Fitting a minibinder to a ParB-like nuclease domain protein

The surface covered by this binder combines a helix, where small alanines lie among charged side chains and a leucine, with a loop rich in proline and glycine. It belongs to a ParB-like nuclease domain-containing protein from Actinomycetes. Structures and outcomes alike are computed, so every verdict on binding is a prediction drawn from a modelled interface.

Target sequence: MTKDSDKGHDGNPVLWHGEPEEHDYPAAGRYLSLLTDDARAAAIVESLRLAPVTHHVAKDILRASGLPLLTRDNPHVASDLAKIADGRPLSPVLLVRGDLDAGVAAQIADGYHRVCASYLTDENTDIPVKLVAPIGPGPSRSLEP

Starting binder, 80 residues: QNLNLSLAEYEEAFTTAARLLEYLIERRRKAREAGDYRKYYKTRRILEFVKEFAREVIEEAERRGDYERAEKLRRIIARA

This is the structural model for those sequences.
């Protein structure tokens, strides 16, 4: 399944913006600030701004994150499902890479409901993402590879 | 690769460090010139964190014998 075979008709049941919307980055920052200090969270957000768009399927994103599938009972998922049904584009998802050896799940820094709505549409929905590695180890410590 | 970076992870880390440093140095300069002290101060804090990250990438570059990339990051850090 290729993403770019035609505009909005590449077999993807969801229409996507080509880039995240500007307000998505502060939202990711607010989320990441719950997981690390503000300086590191902000550095990760800037790395996300600079990252290229790539693609991953909805089921893999949820599985790597370990987060549950939210359904239509969630008003944000319902809103995203309505956008999908209306052919209105969704914003690409912002991801921070996990660490398989350390048992650290991937973080959906922004777009969790959009991933769920995409999954409910088709678990194999190809989702445009910006995916970055975490920057640095824990707070104020040396770099972790 | 749980304790060591793969080649791809190292190259990603180098690219990330270099891009962030150049971007933040310029953002700091523009914020100072505009008198935007909130943005200037926030950018300084982020830049200090990224400098620490870049120093670790320099150490990794040296372990790999990649002295050209190590020196390139050092030159950028010197302007930060």
């Amino acid at each position: 399944m290729t993403k770019d075979s035609d505009k909005g008709h590449d077999g993807n049941p969801v229409l996507w913006h080509g880039e995240p919307e500007e307000h998505d980055y502060p939202a990711a920052g607010r989320y990441l600030s719950l997981l690390t200090d503000d300086a590191r969270a902000a550095a990760i957000v800037e790395s996300l701004r600079l990252a290229p768009v790539t693609h991953h399927v909805a089921k893999d994103i949820l599985r790597a994150s370990g987060l549950p599938l939210l359904t239509r009972d969630n008003p944000h998922v319902a809103s995203d499902l309505a956008k999908i049904a209306d052919g209105r584009p969704l914003s690409p998802v912002l991801l921070v890479r996990g660490d398989l050896d350390a048992g650290v799940a991937a973080q959906i820094a922004d777009g969790y409901h959009r991933v769920c709505a995409s999954y409910l549409t088709d678990e194999n929905t190809d989702i445009p993402v910006k995916l970055v590695a975490p920057i640095g180890p824990g707070p104020s410590r040396s770099l972790e590879p | 690769q749980n304790l060591n970076l793969s080649l791809a992870e190292y190259e990603e880390a180098f690219t990330t460090a270099a891009r962030l440093l150049e971007y933040l140095i310029e953002r700091r300069r523009k914020a100072r010139e505009a008198g935007d002290y909130r943005k200037y101060y926030k950018t300084r804090r982020i830049l200090e964190f990224v400098k620490e990250f870049a120093r670790e990438v320099i150490e990794e570059a040296e372990r790999r014998g990649d002295y050209e990339r190590a020196e390139k990051l050092r030159r950028i850090i010197a302007r930060a």

The binder's first helix meets the target's Glu46, Ser47, Leu50, Arg97 and Ile135. Its second covers the target's Ala39, Arg40, Ala42, Ala43, Ile135 and Gly136. Every change is made in the binder, starting from the best design so far.

Trial 1 changes leucine 20 to isoleucine in the first helix, where the leucine rests against the target's Glu46 and Ser47. The variant ranks far worse. Isoleucine keeps Ser47 but loses Glu46, probably because branching next to the backbone gives it the wrong reach despite its equal size.

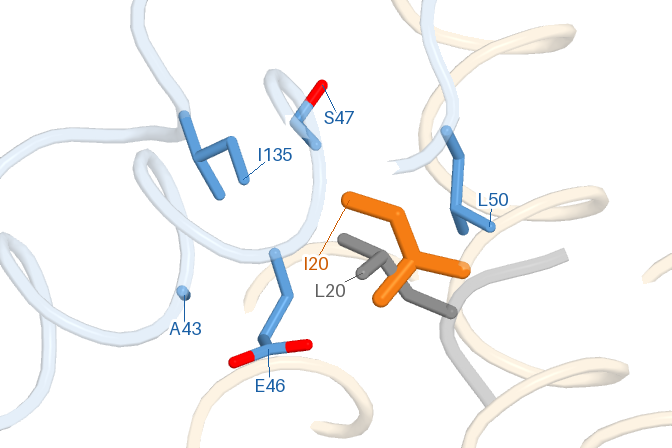
Leucine 20 (old side chain, gray) to isoleucine (new, orange), with the target's Glu46, Ser47 and Leu50 in blue. Here and below, any dashes link polar atoms that lie close in one sampled model; the text counts only contacts that most of the models share.

Trial 2 changes phenylalanine 53 to tryptophan in the second helix, where the ring lies against the target's Ile135 and Gly136. The modelled interface improves, and Trp53 is carried forward. The partners stay the same, but the broader ring probably covers more of the backbone that glycine leaves exposed.

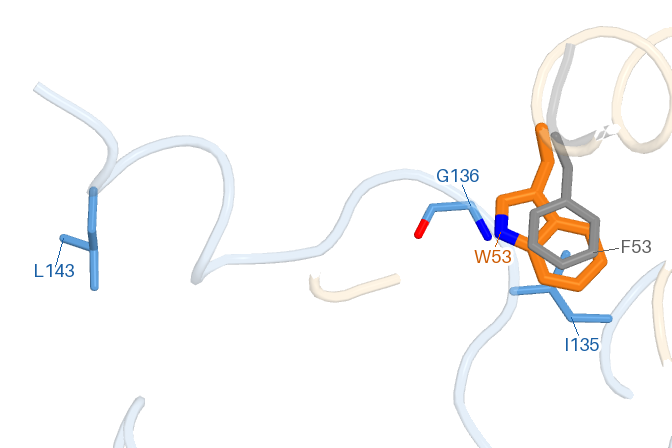
Phenylalanine 53 to tryptophan, beside the target's Ile135 and Gly136.

Trial 3 changes glutamate 9 to tyrosine, at a first-helix position with no lasting target contact. The ranking is essentially unchanged, and the change is set aside. Tyrosine reaches the target's Arg97 and the binder's Phe49 gains Pro137, but its Tyr23 no longer nestles against Glu46, so gains and losses may cancel.

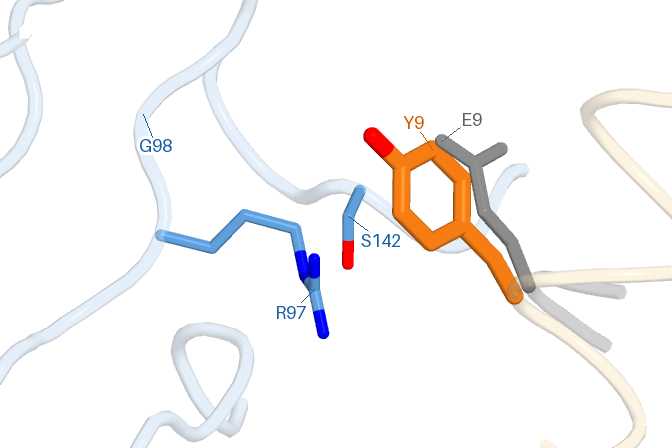
Glutamate 9 to tyrosine, near the target's Arg97.

Trial 4 changes glutamine 1 to aspartate and phenylalanine 49 to valine. The terminal glutamine has no steady partner, while Phe49, in the second helix, spans the target's Ala39, Arg40, Ala43 and Ile135. The pair is predicted to diminish binding. Aspartate also stays free, valine retains only Ala39 and Arg40, and the binder shifts. Valine is probably too short to bridge the target's helix and loop, though its effect is not isolated.

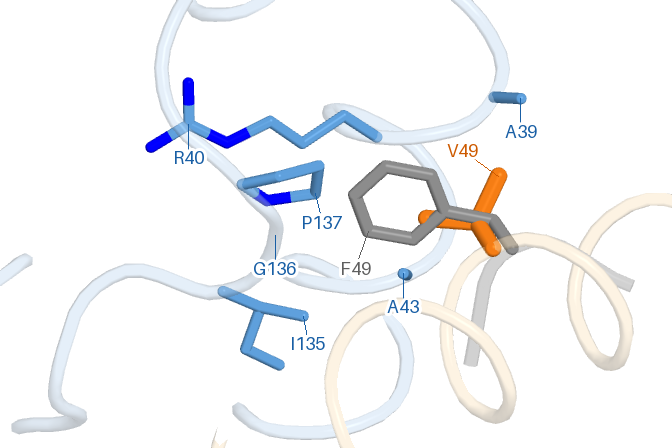
Phenylalanine 49 to valine, among the target's Ala39, Arg40, Ala43 and Ile135.

Trial 5 changes phenylalanine 49 to lysine and valine 50 to tyrosine. Phe49 occupies the same patch, and its neighbour only grazes the target's Ala43. The modelled interface deteriorates sharply. The binder can no longer be placed reliably, so new contacts are unknown. A positive charge near the target's Arg40 and crowding by tyrosine are both plausible causes.

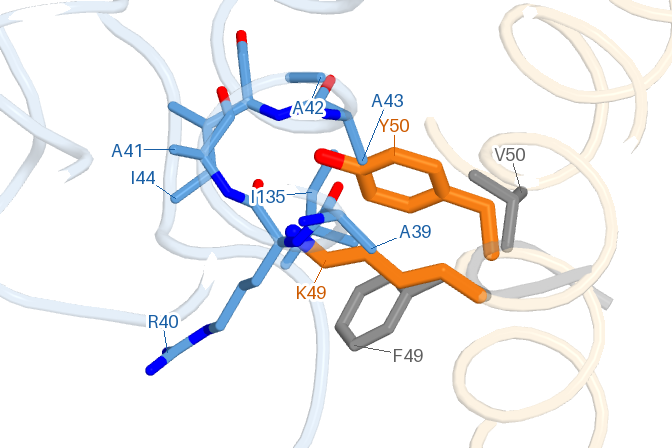
Phenylalanine 49 to lysine and valine 50 to tyrosine, laid onto the earlier design's pose near the target's Arg40 and Ala43.

Trial 6 changes arginine 19 to serine in the first helix, where the arginine now just brushes the target's Leu50. Predicted binding holds level, and Arg19 stays. Serine makes the same faint contact, suggesting that the long, charged side chain adds little in this design.

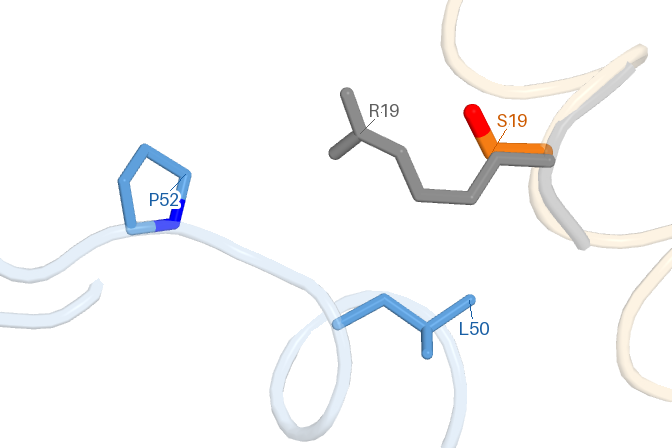
Arginine 19 to serine, beside the target's Leu50.

Trial 7 changes leucine 3 to aspartate and tyrosine 23 to histidine. Leu3, in the binder's opening loop, leans on the target's Arg141, while Tyr23, in the first helix, lies against Glu46 and Leu50 and hydrogen-bonds to Glu46. The variant ranks about the same and is not kept. Aspartate loses Arg141, but histidine preserves the hydrogen bond and the Leu50 contact, so a smaller polar ring appears adequate.

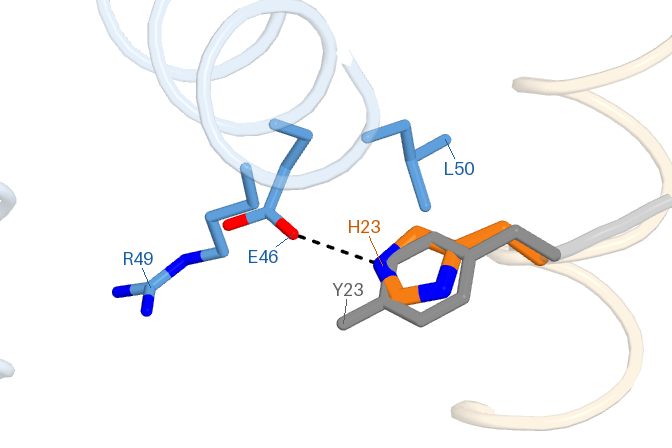
Tyrosine 23 to histidine, with the target's Glu46 and Leu50.

Trial 8 changes arginine 19 to phenylalanine and phenylalanine 49 to tryptophan. The arginine skims the target's Leu50, and Phe49 covers Ala39, Arg40, Ala43 and Ile135. Predicted binding falls steeply. Phe19 still only skims Leu50, which the binder's Leu20 now reaches, while Trp49 loses Ala43 and Ile135. The larger ring may be unable to settle where phenylalanine fits, although Phe19 could share the blame.

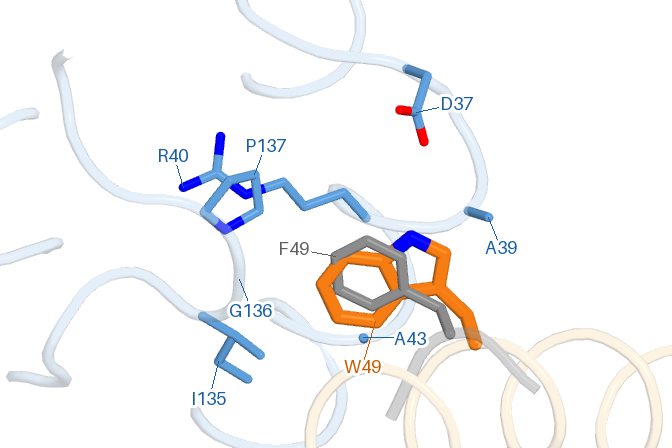
Phenylalanine 49 to tryptophan, among the target's Ala39, Arg40, Ala43 and Ile135.

Trial 9 changes leucine 3 to glutamine and glutamate 12 to tyrosine. Leu3 touches the target's Arg141, and Glu12, in the first helix, forms a salt bridge with Arg97. Together they are predicted to boost binding, and both are kept. Glutamine has no steady partner, whereas tyrosine lies against the target's Ala133 and hydrogen-bonds to its backbone. That fit may be worth more than a salt bridge competing with water, but the pair shares the credit.

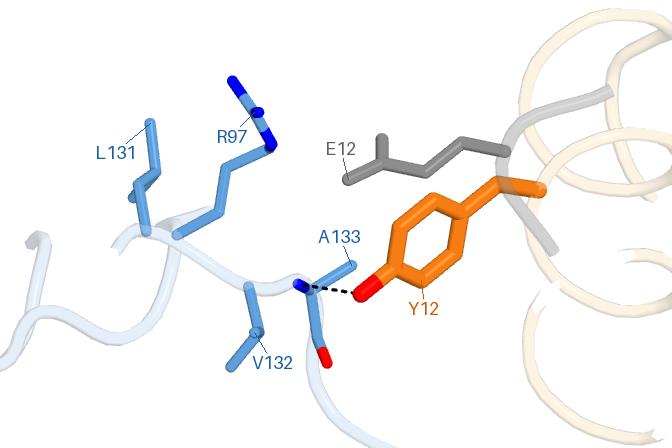
Glutamate 12 to tyrosine, near the target's Arg97 and Ala133.

Trial 10 changes glutamate 56 to valine in the second helix, where the glutamate touches the target's Arg141 and forms a salt bridge with it. The ranking scarcely moves, so Glu56 remains. Valine finds no partner, which suggests that this charge pair contributes little.

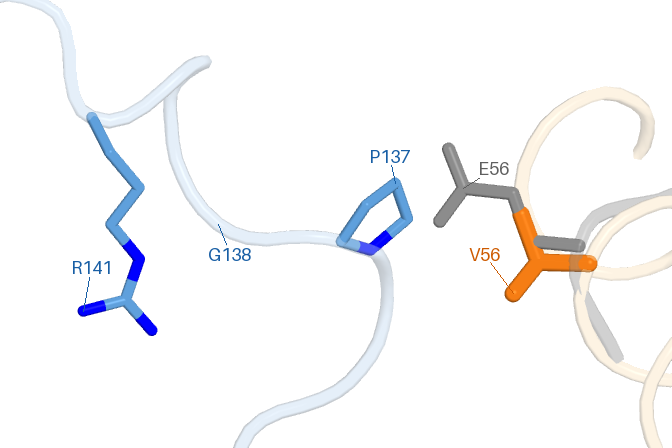
Glutamate 56 to valine, near the target's Arg141.

Trial 11 changes leucine 24 to histidine and isoleucine 46 to valine. Leu24, in the first helix, lightly touches the target's Glu46, and Ile46, in the second, sits against the target's Ala42, Ala43 and Glu46. This variant ranks far worse. No dependable binding arrangement emerges. Valine may leave a gap over the alanines, or histidine may disturb the packing of the binder's helices.

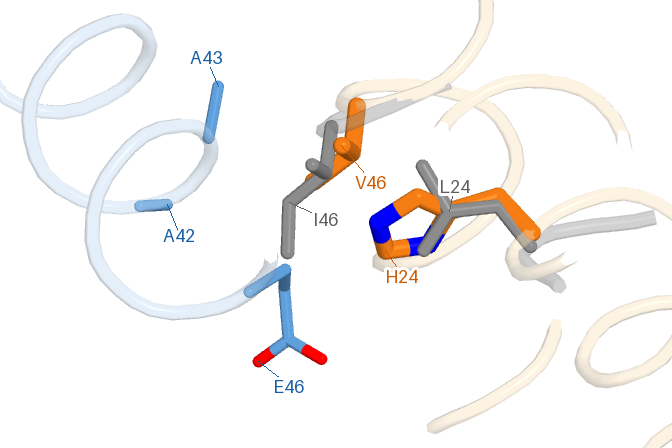
Isoleucine 46 to valine and leucine 24 to histidine, by the target's Ala42, Ala43 and Glu46.

Trial 12 changes asparagine 4 to phenylalanine, in the opening loop, and glutamate 9 to tyrosine. Neither original residue has a lasting target contact. The modelled interface improves, and both changes are carried forward. Phe4 has no steady partner, but Tyr9 hydrogen-bonds to the backbone of the target's Pro134. The binder's Gln3 and Trp53 gain hydrogen bonds to the Gly136 backbone, and its Glu52 meets Pro137. Since Tyr9 alone made no difference earlier, any benefit from it may depend on Phe4 or on the changes at positions 3 and 12.

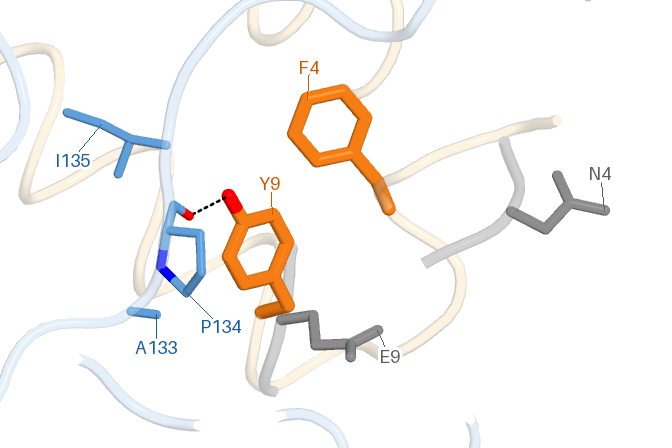
Glutamate 9 to tyrosine and asparagine 4 to phenylalanine, with the target's Ala133, Pro134 and Ile135.

Trial 13 changes arginine 19 to valine and glutamate 56 to serine. Arg19 now touches the target's Leu50 and hydrogen-bonds to its backbone, while Glu56 touches Pro137 and hydrogen-bonds to the Gly138 backbone. The result ranks worse. Valine only grazes Leu50, serine has no partner, and the binder's Gln3, Leu20 and Glu52 also lose contacts. Both positions tolerated shorter residues earlier, so length may matter only once these backbone bonds have formed.

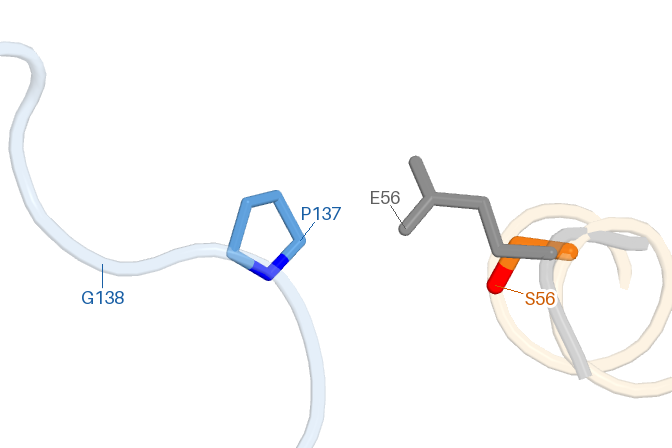
Glutamate 56 to serine, beside the target's Pro137 and Gly138.

Trial 14 changes tyrosine 12 to leucine, replacing the residue that covers the target's Ala133 and hydrogen-bonds to its backbone. This is predicted to diminish binding greatly. Leucine only brushes Arg97 and Ala133. The binder's Phe49 gains Ile135, but its Gln3 and Tyr9 lose their backbone bonds and Leu20 loses Leu50. This single change shows that Tyr12 matters in the model, probably because its ring and hydroxyl steady the neighbouring contacts.

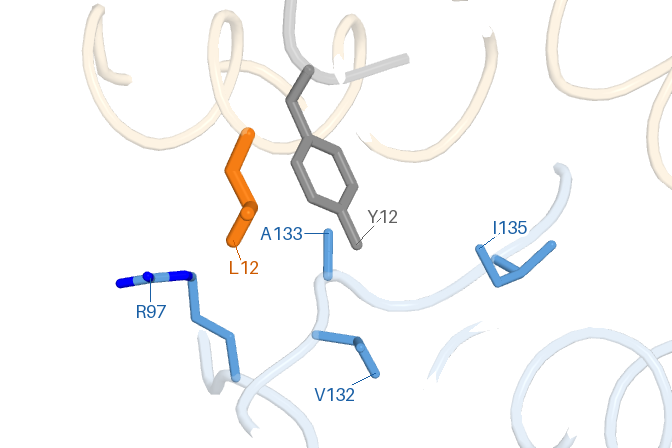
Tyrosine 12 to leucine, near the target's Arg97 and Ala133.

Trial 15 changes phenylalanine 49 to alanine and tryptophan 53 to phenylalanine. Phe49 reaches the target's Ala39, Arg40, Ala43, Gly136 and Pro137, while Trp53 covers Ile135 through Pro137 and hydrogen-bonds to the Gly136 backbone. The modelled interface deteriorates badly. Alanine merely grazes Ala39, and Phe53 keeps only Ile135. The binder shifts, its Tyr23 regaining Glu46 while Tyr9, Glu52 and Glu56 lose contacts with the target's loop. Shrinking both residues probably removes much of that loop's support.

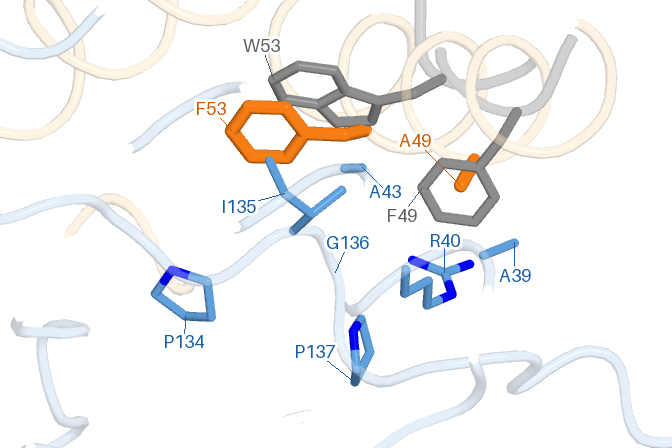
Phenylalanine 49 to alanine and tryptophan 53 to phenylalanine, with the target's Ala39, Ala43 and Ile135 through Pro137.

Trial 16 changes glutamine 1 to tyrosine at the binder's tip, which has no steady partner. Predicted binding is much the same, and Gln1 stays. Tyrosine reaches the target's Pro139, but a contact from a presumably mobile chain end may be worth little.

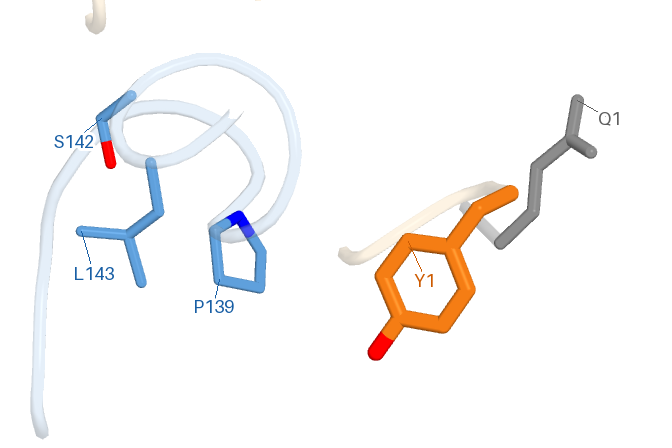
Glutamine 1 to tyrosine, near the target's Pro139.

Trial 17 changes leucine 20 to isoleucine and glutamate 56 to aspartate. Leu20 touches the target's Glu46, Ser47 and Leu50, and Glu56 engages Pro137 and the Gly138 backbone. The pair ranks worse. Isoleucine again keeps only Ser47, and aspartate has no partner. Although the binder's Leu24 picks up Glu46, its Gln3 and Trp53 lose their bonds to Gly136 and Glu52 loses Pro137. Both replacements preserve the chemistry, so shape and reach are the likely problems.

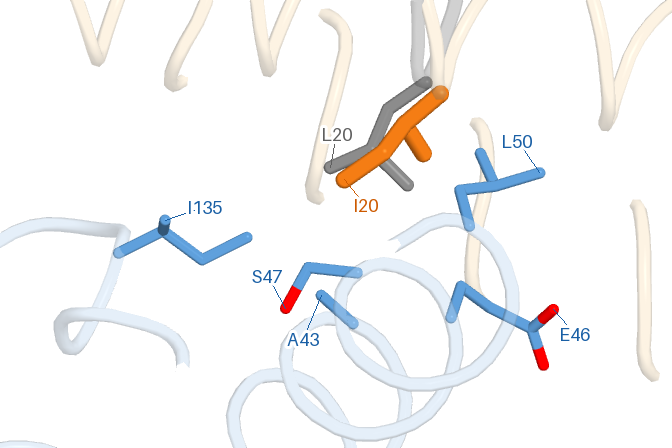
Leucine 20 to isoleucine, with the target's Glu46, Ser47 and Leu50.

Trial 18 changes valine 50 to phenylalanine and glutamate 52 to valine, both in the second helix. Val50 brushes the target's Ala43, and Glu52 rests against Pro137. Predicted binding drops sharply. Phenylalanine reaches Ala43 and Ile135 and valine retains Pro137, but the binder's Ile46 loses Ala43. The contacts hardly explain so large a fall, though crowding by the ring or valine's poorer fit in a helix may contribute.

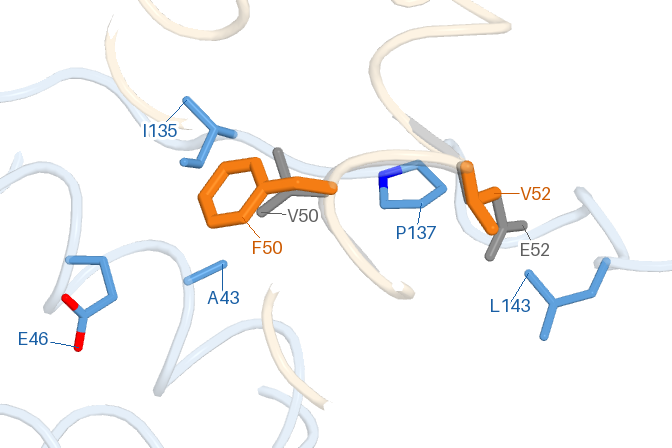
Valine 50 to phenylalanine and glutamate 52 to valine, near the target's Ala43, Ile135 and Pro137.

The best design overall comes from trial 12 and carries Gln3, Phe4, Tyr9, Tyr12 and Trp53. It ranks far better than the start, and its interface is predicted with confidence.

Final binder: QNQFLSLAYYEYAFTTAARLLEYLIERRRKAREAGDYRKYYKTRRILEFVKEWAREVIEEAERRGDYERAEKLRRIIARA

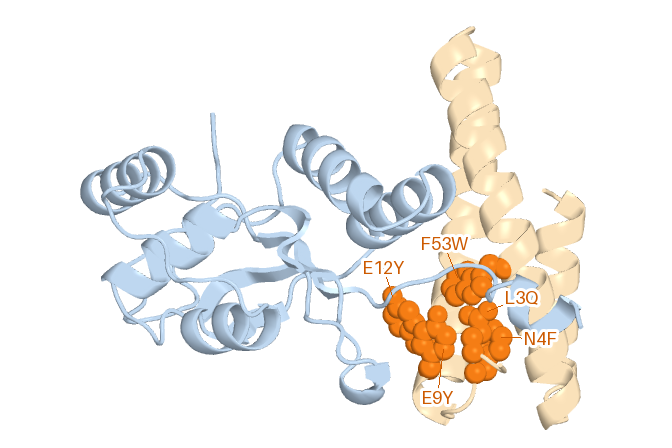
The whole final complex, with the target pale blue, the binder pale orange and side chains that differ from the start as orange spheres.

Along the target's loop from Ala133 to Gly138, the predictions favor broad rings and side chains that hydrogen-bond to backbone. The binder's Tyr12 and Trp53 have the clearest support, with Gln3, Tyr9 and Glu56 adding backbone bonds and Glu52 touching Pro137. Salt bridges to the target's Arg97 and Arg141 appear dispensable.

Against the target's helix, the predictions favor closely fitted nonpolar residues: leucine at binder position 20, isoleucine at 46 and phenylalanine at 49, which also reaches the loop. The binder's Arg19 and Tyr23 cover Leu50, and its Arg27 pairs with the target's Glu46, though it lies near the like-charged Arg49.

The predictions argue most directly against isoleucine at binder position 20 and leucine at 12. On the less certain evidence of paired changes, they also disfavor replacing Phe49, placing a ring at 50, trimming Ile46, or shortening Arg19 and Glu56 once these reach the target's backbone.